Mutations in a minibinder against a bacterial HPt domain-containing protein

Target sequence: MSEGNELIDMEEILEIMDNDLELINECFQDFMNEYPQMLKNIQNAILSGDAKGLDSHAHKLKGSLRYLAASKTADIASKLEYKGKTGELEGTESILETLSESCEKLKVFMNAYKS

Starting binder: MSEEERRRERRRRRRRGFEFLMGLSSDDDDELTEEDEREFFRIFNALLDAIEEDPEISLEDFVERNVKGNPKLKKILLEAVEEVFGQ

Computed backbone of the complex, before any changes:
Amino acid sequence: MSEGNELIDMEEILEIMDNDLELINECFQDFMNEYPQMLKNIQNAILSGDAKGLDSHAHKLKGSLRYLAASKTADIASKLEYKGKTGELEGTESILETLSESCEKLKVFMNAYKS
Amino acid sequence: MSEEERRRERRRRRRRGFEFLMGLSSDDDDELTEEDEREFFRIFNALLDAIEEDPEISLEDFVERNVKGNPKLKKILLEAVEEVFGQ
């Protein structure tokens, strides 16, 4: 079983970041510091019915997750992004809960990754 | 320029290129597939190596040589080069 398949594909992130371990550390730290506010922005957009805000905030989080080679989590953010694009906000709170749980798992992984 | 300053500048440029790619609109014709995003990163990293070895290299020619049959990826790479290097 591949650990990278569920969280971060470490072979892929090393390719993306050209084996620059300092950059990986910076990006992990930035993500851990920023994702709670990104999730709050998404939640606020959902609660206020702001489809364009949902699209924009989910897109930004998705981009960060792709950059970290966290494709499973990025796919969850992509579902919210699509909901924002279509204006169909039904079910978005459940998707956000799943996304939040996945981000928490990433944080645990990133903290454990430190050598 | 010290070696530490060179490493910091290289890291800054790499990050700027990643931020450019991730800032593209999801509704825009400029958005890449996940596979093309990985190819973007591979080529952009190779470009950073190339300019360190030959500061007079044509970055446009480098992109042309390294992108085959993917005009969208080529356009986005050229735009990223202009954003990061100001050329």
């Amino acid at each position: 079983m591949s650990e990278g398949n569920e969280l971060i594909d470490m072979e892929e992130i090393l390719e993306i970041m050209d084996n620059d371990l300092e950059l990986i550390n910076e990006c992990f730290q930035d993500f851990m510091n920023e994702y709670p506010q990104m999730l709050k922005n998404i939640q606020n957009a959902i609660l206020s019915g702001d489809a364009k805000g949902l699209d924009s905030h989910a897109h930004k989080l998705k981009g960060s997750l792709r950059y970290l080679a966290a494709s499973k989590t990025a796919d969850i953010a992509s579902k919210l992004e699509y909901k924002g694009k279509t204006g169909e906000l039904e079910g978005t709170e459940s998707i956000l809960e799943t996304l939040s749980e996945s981000c928490e798992k990433l944080k645990v992984f990133m903290n454990a990754y430190k050598s | 320029m010290s070696e530490e300053e060179r490493r910091r500048e290289r890291r800054r440029r790499r990050r700027r290129g990643f931020e450019f790619l991730m800032g593209l609109s999801s509704d825009d014709d400029d958005e890449l597939t996940e596979e093309d995003e990985r190819e973007f990163f591979r080529i952009f990293n190779a470009l950073l190596d190339a300019i360190e070895e030959d500061p007079e290299i044509s970055l446009e020619d480098f992109v042309e040589r390294n992108v085959k049959g993917n005009p969208k990826l080529k356009k986005i790479l050229l735009e990223a080069v202009e954003e990061v290097f100001g050329q």

All structures and effects on binding below came from computational prediction, and none was measured.

The first step made R15→S and F18→N in the binder's first helix, and the pair seemed unfavorable to predicted binding. R15 had formed salt bridges with target E26 and D30, while F18 had lain against target I16, M17, L23 and Y67. The variant had no reliable pose. Lost charge, lost hydrophobic bulk or both could have been responsible.

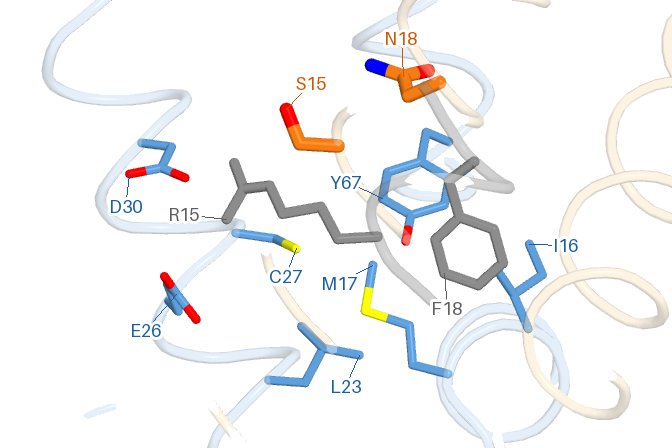
Binder R15→S and F18→N near target I16, M17, L23, E26, D30 and Y67, with old side chains gray, new ones orange and target residues blue. The close-ups each come from a single predicted structure, whose polar contacts are dashed; the text follows the consensus of the predictions, so the two can differ.

With E37→M made in the second helix, binding was likely to be poorer. The glutamate had paired with target R66, which neutral methionine could not do, and the complex could no longer be modelled with confidence.

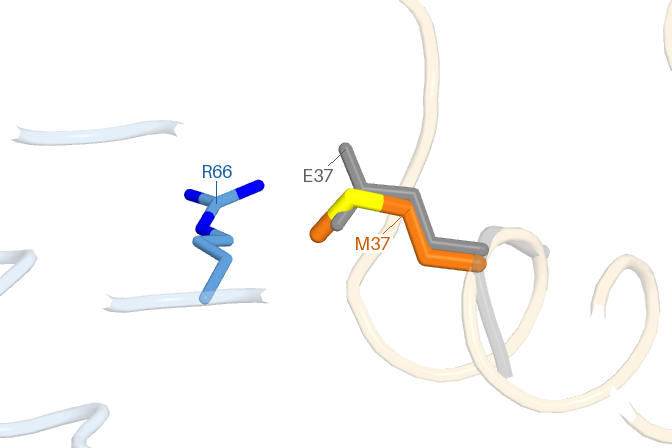
Binder E37→M beside target R66, with the variant laid onto the parent's pose.

Once R15→H was introduced, the predicted interaction weakened. No dependable pose emerged. Histidine, shorter and mostly uncharged, was presumably a poor substitute for an arginine that ran along target L23 to the acidic E26 and D30.

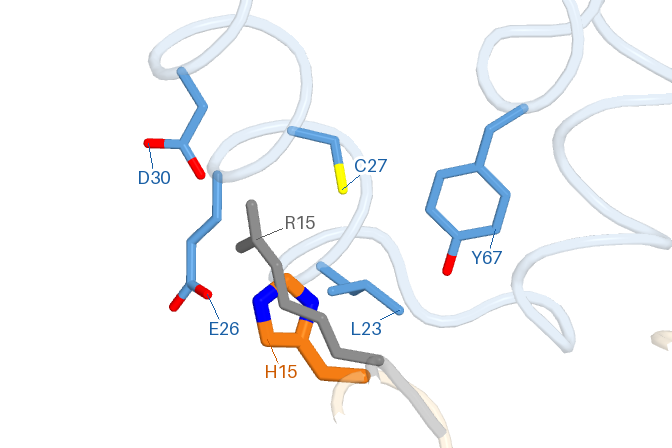
Binder R15→H near target L23, E26 and D30.

Given M22→E in the first helix and S26→D in the following loop, the binder was expected to bind worse. M22 had rested on target G63 and Y67, and S26 on target H59. The variant's placement was uncertain. A carboxylate may have been costly at either spot, but their effects were not separated.

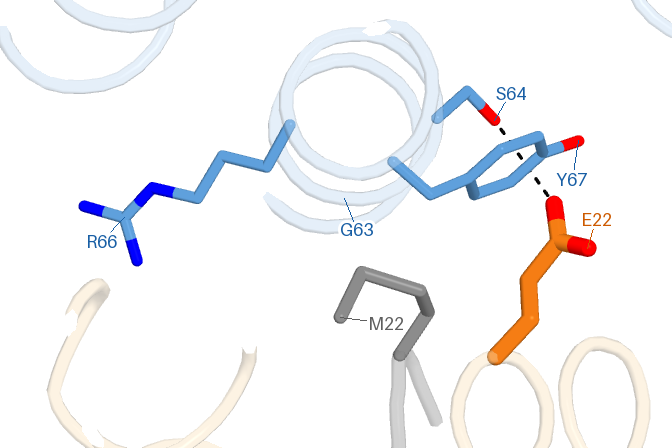
Binder M22→E near target G63, S64, R66 and Y67.

In this binder, R14→H in the first helix greatly boosted predicted binding. The arginine had touched target M17, D18 and L23 and formed salt bridges with D18 and D20. Histidine gave up those bridges, hydrogen-bonded to target Y67 and the backbone of I16, and packed against L23 and Y67. Nearby, binder F18 shifted from target I16 and M17 to G63 and S64, and binder M22 from target G63 to K60. A compact ring with well-placed hydrogen bonds apparently suited this site better than a long, flexible cation. This variant became the parent sequence.

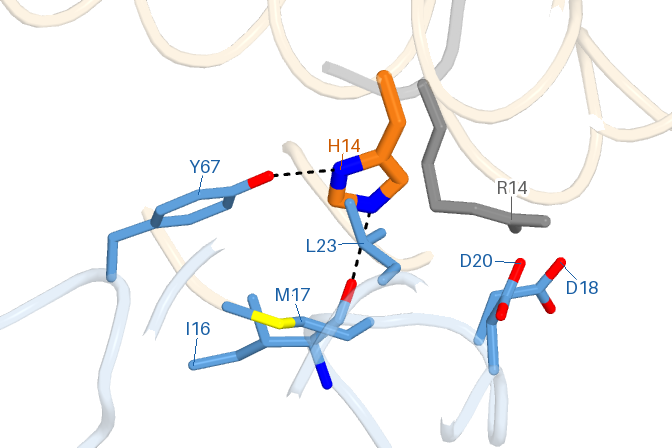
Binder R14→H among target I16, M17, D18, D20, L23 and Y67.

Placed in the new parent sequence, F41→E and N45→K in the second helix seemed highly unfavorable to predicted binding. F41 had covered target I16 and Y67, and N45 had hydrogen-bonded to the backbone of target E15 and I16. No trustworthy pose remained. Putting charge on a hydrophobic patch and removing a short, well-fitted amide were both plausible causes.

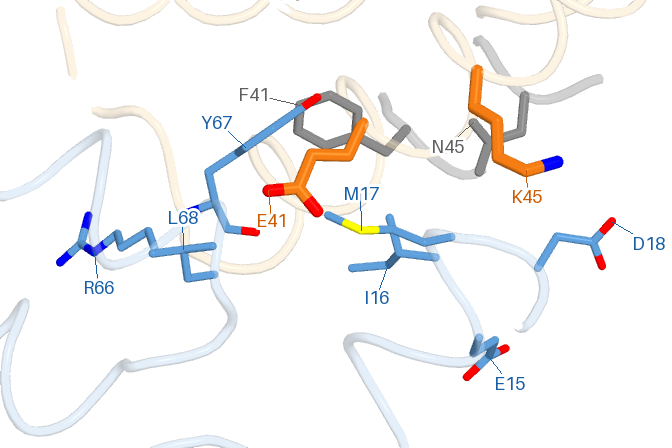
Binder F41→E and N45→K near target E15, I16, D18 and Y67.

With R11→M in the first helix and E37→I in the second, binding was likely to be much poorer. Methionine still lay against target E22 and L23, and isoleucine touched target R66. However, R11's salt bridge to target E26 and E37's to target R66 were gone, suggesting that nonpolar contact could not replace the charge pairing.

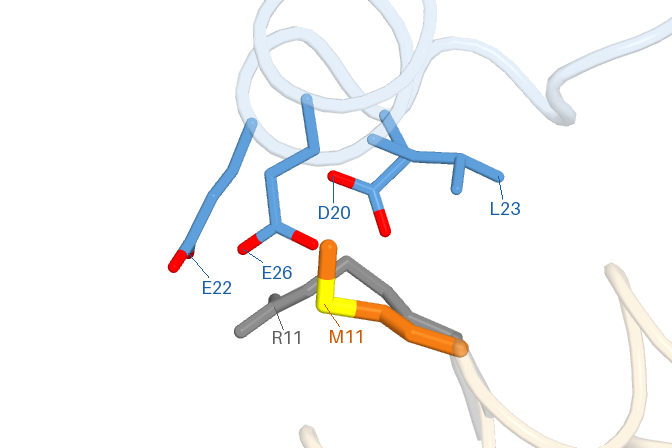
Binder R11→M near target D20, E22, L23 and E26.

Once R11→M was introduced alone, the modelled interaction weakened. Methionine touched target E22, L23 and E26, but lacked the arginine's salt bridge and its contact with target D20. The loss was smaller than in the previous step, implying that E37→I had added its own cost.

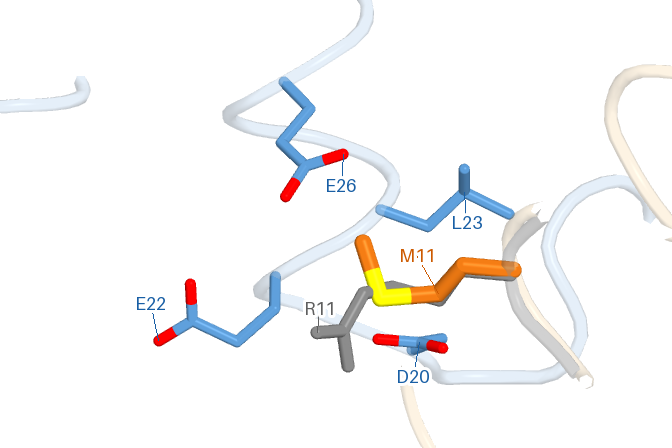
Binder R11→M beside target D20, E22, L23 and E26.

Given R11→E, the binder was expected to bind far worse. It could not be placed confidently on the target. The mutation put a negative charge where arginine had faced target D20, E22 and E26, and repulsion would explain why it fared worse than neutral methionine.

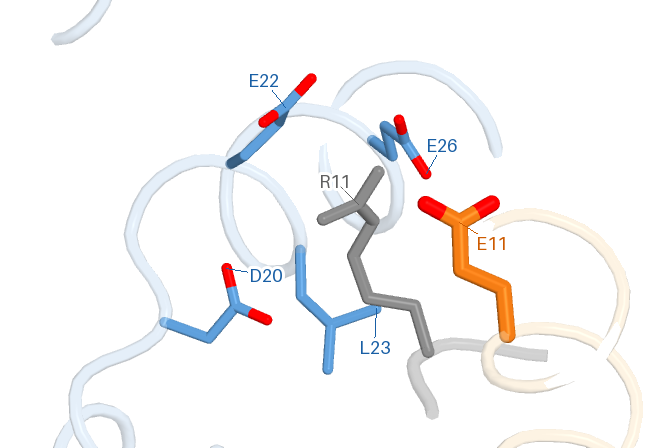
Binder R11→E with target D20, E22, L23 and E26.

In this binder, E34→H in the second helix did not appreciably alter predicted binding. The glutamate had touched target R66 and hydrogen-bonded to S71, but sat near the like charges of target E12 and D75. Histidine traded all of this for a hydrogen bond to target E12, so gains and losses may have cancelled. The parent sequence was kept.

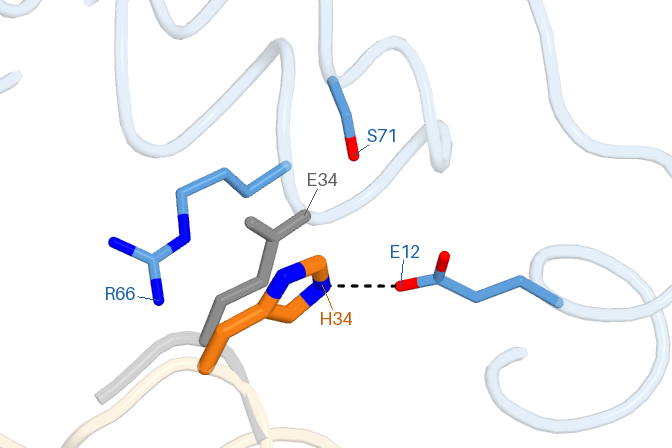
Binder E34→H near target E12, R66 and S71.

The loop mutation S26→Y, placed in the parent sequence, seemed inconsequential for predicted binding. Serine had touched target H59 and hydrogen-bonded to D55 and, through its own backbone, to K85. Tyrosine instead lay across target D55, S56 and H59, while binder L24 lost its backbone hydrogen bond to target H59 and binder E34 gained a salt bridge to target R66. The new contacts perhaps offset the lost ones, and the mutation was not carried forward.

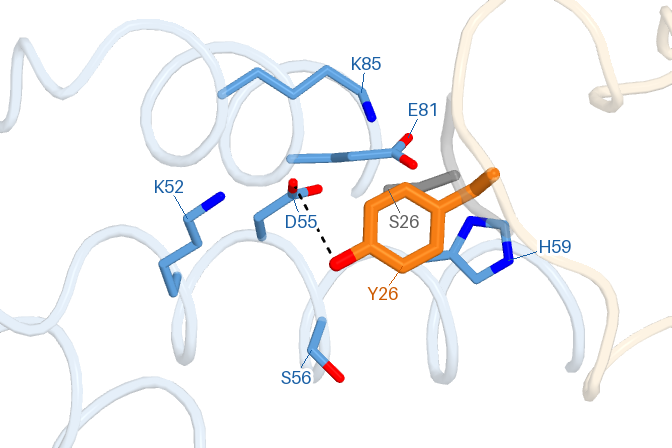
Binder S26→Y near target D55, S56, H59 and K85.

With R38→Y made in the second helix, binding was likely to be much poorer. Arginine had formed a salt bridge with target E12. Tyrosine hydrogen-bonded to the same residue and also touched target E15, so contact was preserved, but this acidic stretch apparently needed a positive charge.

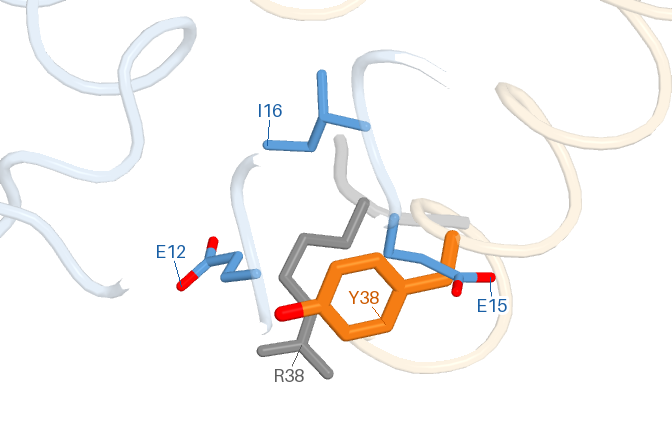
Binder R38→Y near target E12, E15 and I16.

Once H14→R and the loop mutation D29→E were introduced, the predicted interaction weakened sharply. Arginine regained its salt bridges to target D18 and D20 but lost the hydrogen bonds to target I16 and Y67, and binder F18 slid back toward target I16. Neither residue at binder position 29 made a lasting contact. Together with the earlier R14→H step, this pointed to the reversion as the likely cause.

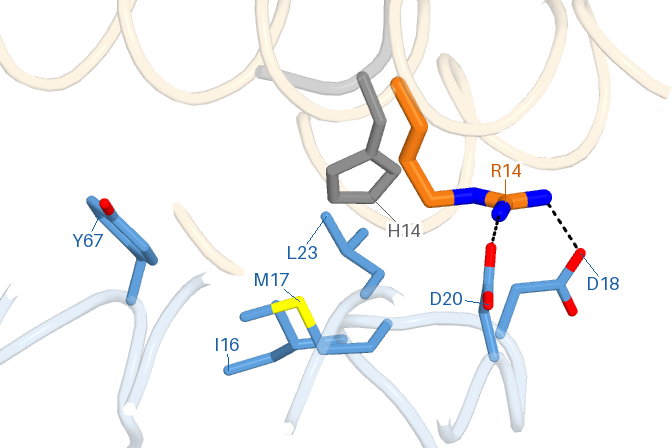
Binder H14→R among target I16, M17, D18, D20, L23 and Y67.

Given F18→M, the binder was expected to bind worse. Phenylalanine had spanned target G63, S64 and Y67, whereas methionine reached only Y67. A broad, flat ring probably covered this surface better than a narrow, flexible chain.

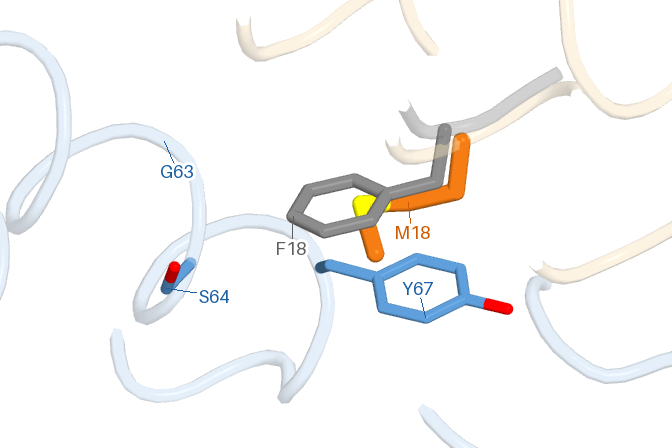
Binder F18→M near target G63, S64 and Y67.

In this binder, M22→I together with F41→Y boosted predicted binding. Methionine had leaned on target K60, while isoleucine settled against G63, which binder F18 no longer touched. Tyrosine kept the phenylalanine's contacts with target I16 and Y67, and binder E34 gained a salt bridge to target R66. The branched isoleucine may have fitted well over the glycine, but neither mutation was tried alone, so neither could take the credit. Both entered the parent sequence.

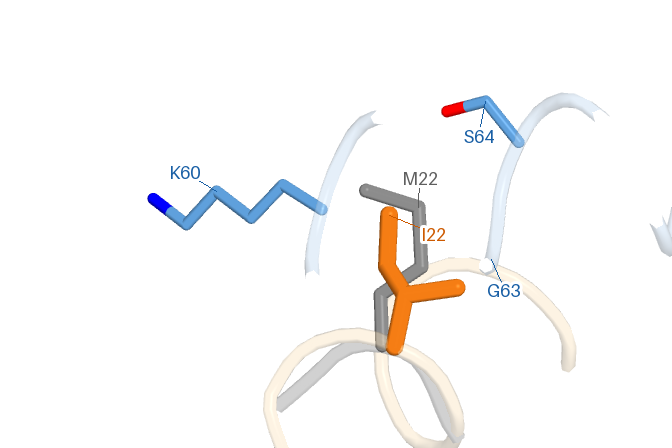
Binder M22→I near target K60, G63 and S64.

Placed in this parent sequence, R11→M seemed unfavorable to predicted binding. The arginine here had salt bridges to target E22 and E26. Methionine kept only packing against target E22 and L23, and binder E34 lost its bridge to target R66. As before, the missing charge was the likely reason.

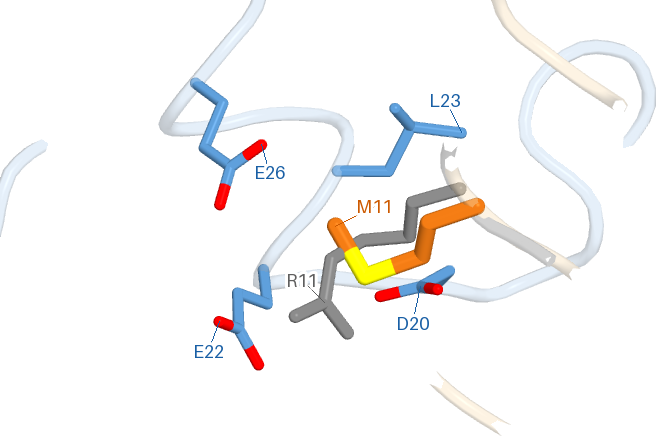
Binder R11→M near target D20, E22, L23 and E26.

The best design carried R14→H, M22→I and F41→Y. It was predicted to bind far better than the starting binder, with a confidently modelled interface.

Final binder: MSEEERRRERRRRHRRGFEFLIGLSSDDDDELTEEDEREFYRIFNALLDAIEEDPEISLEDFVERNVKGNPKLKKILLEAVEEVFGQ

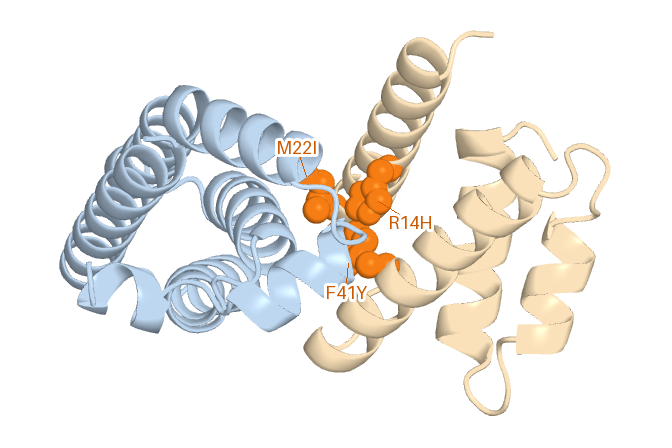
The final complex, with the target pale blue, the binder pale orange and the side chains that differ from the start as orange spheres.

Overall, the predictions favored a close-fitting center flanked by complementary charges. At the center, they favored histidine at binder position 14, hydrogen-bonding to target Y67 and the I16 backbone, and phenylalanine at 18, over target S64 and Y67. The best design also had isoleucine at 22 against target G63, an aromatic ring at 41 over target I16 and Y67, and asparagine at 45 on the target backbone, although these positions were only varied in pairs.

Around that center, the predictions favored arginine at binder positions 11 and 15, facing target E22 and E26, arginine at 38, facing target E12, and glutamate at 37, facing target R66. Binder positions 26 and 34 tolerated tyrosine and histidine respectively, without gain. The changes to avoid were neutralizing the paired charges at 11, 15, 37 or 38, placing an acid at 11, removing the ring at 18 and restoring arginine at 14. Introducing charge at 22 and 26, or at 41 and 45, was also disfavored.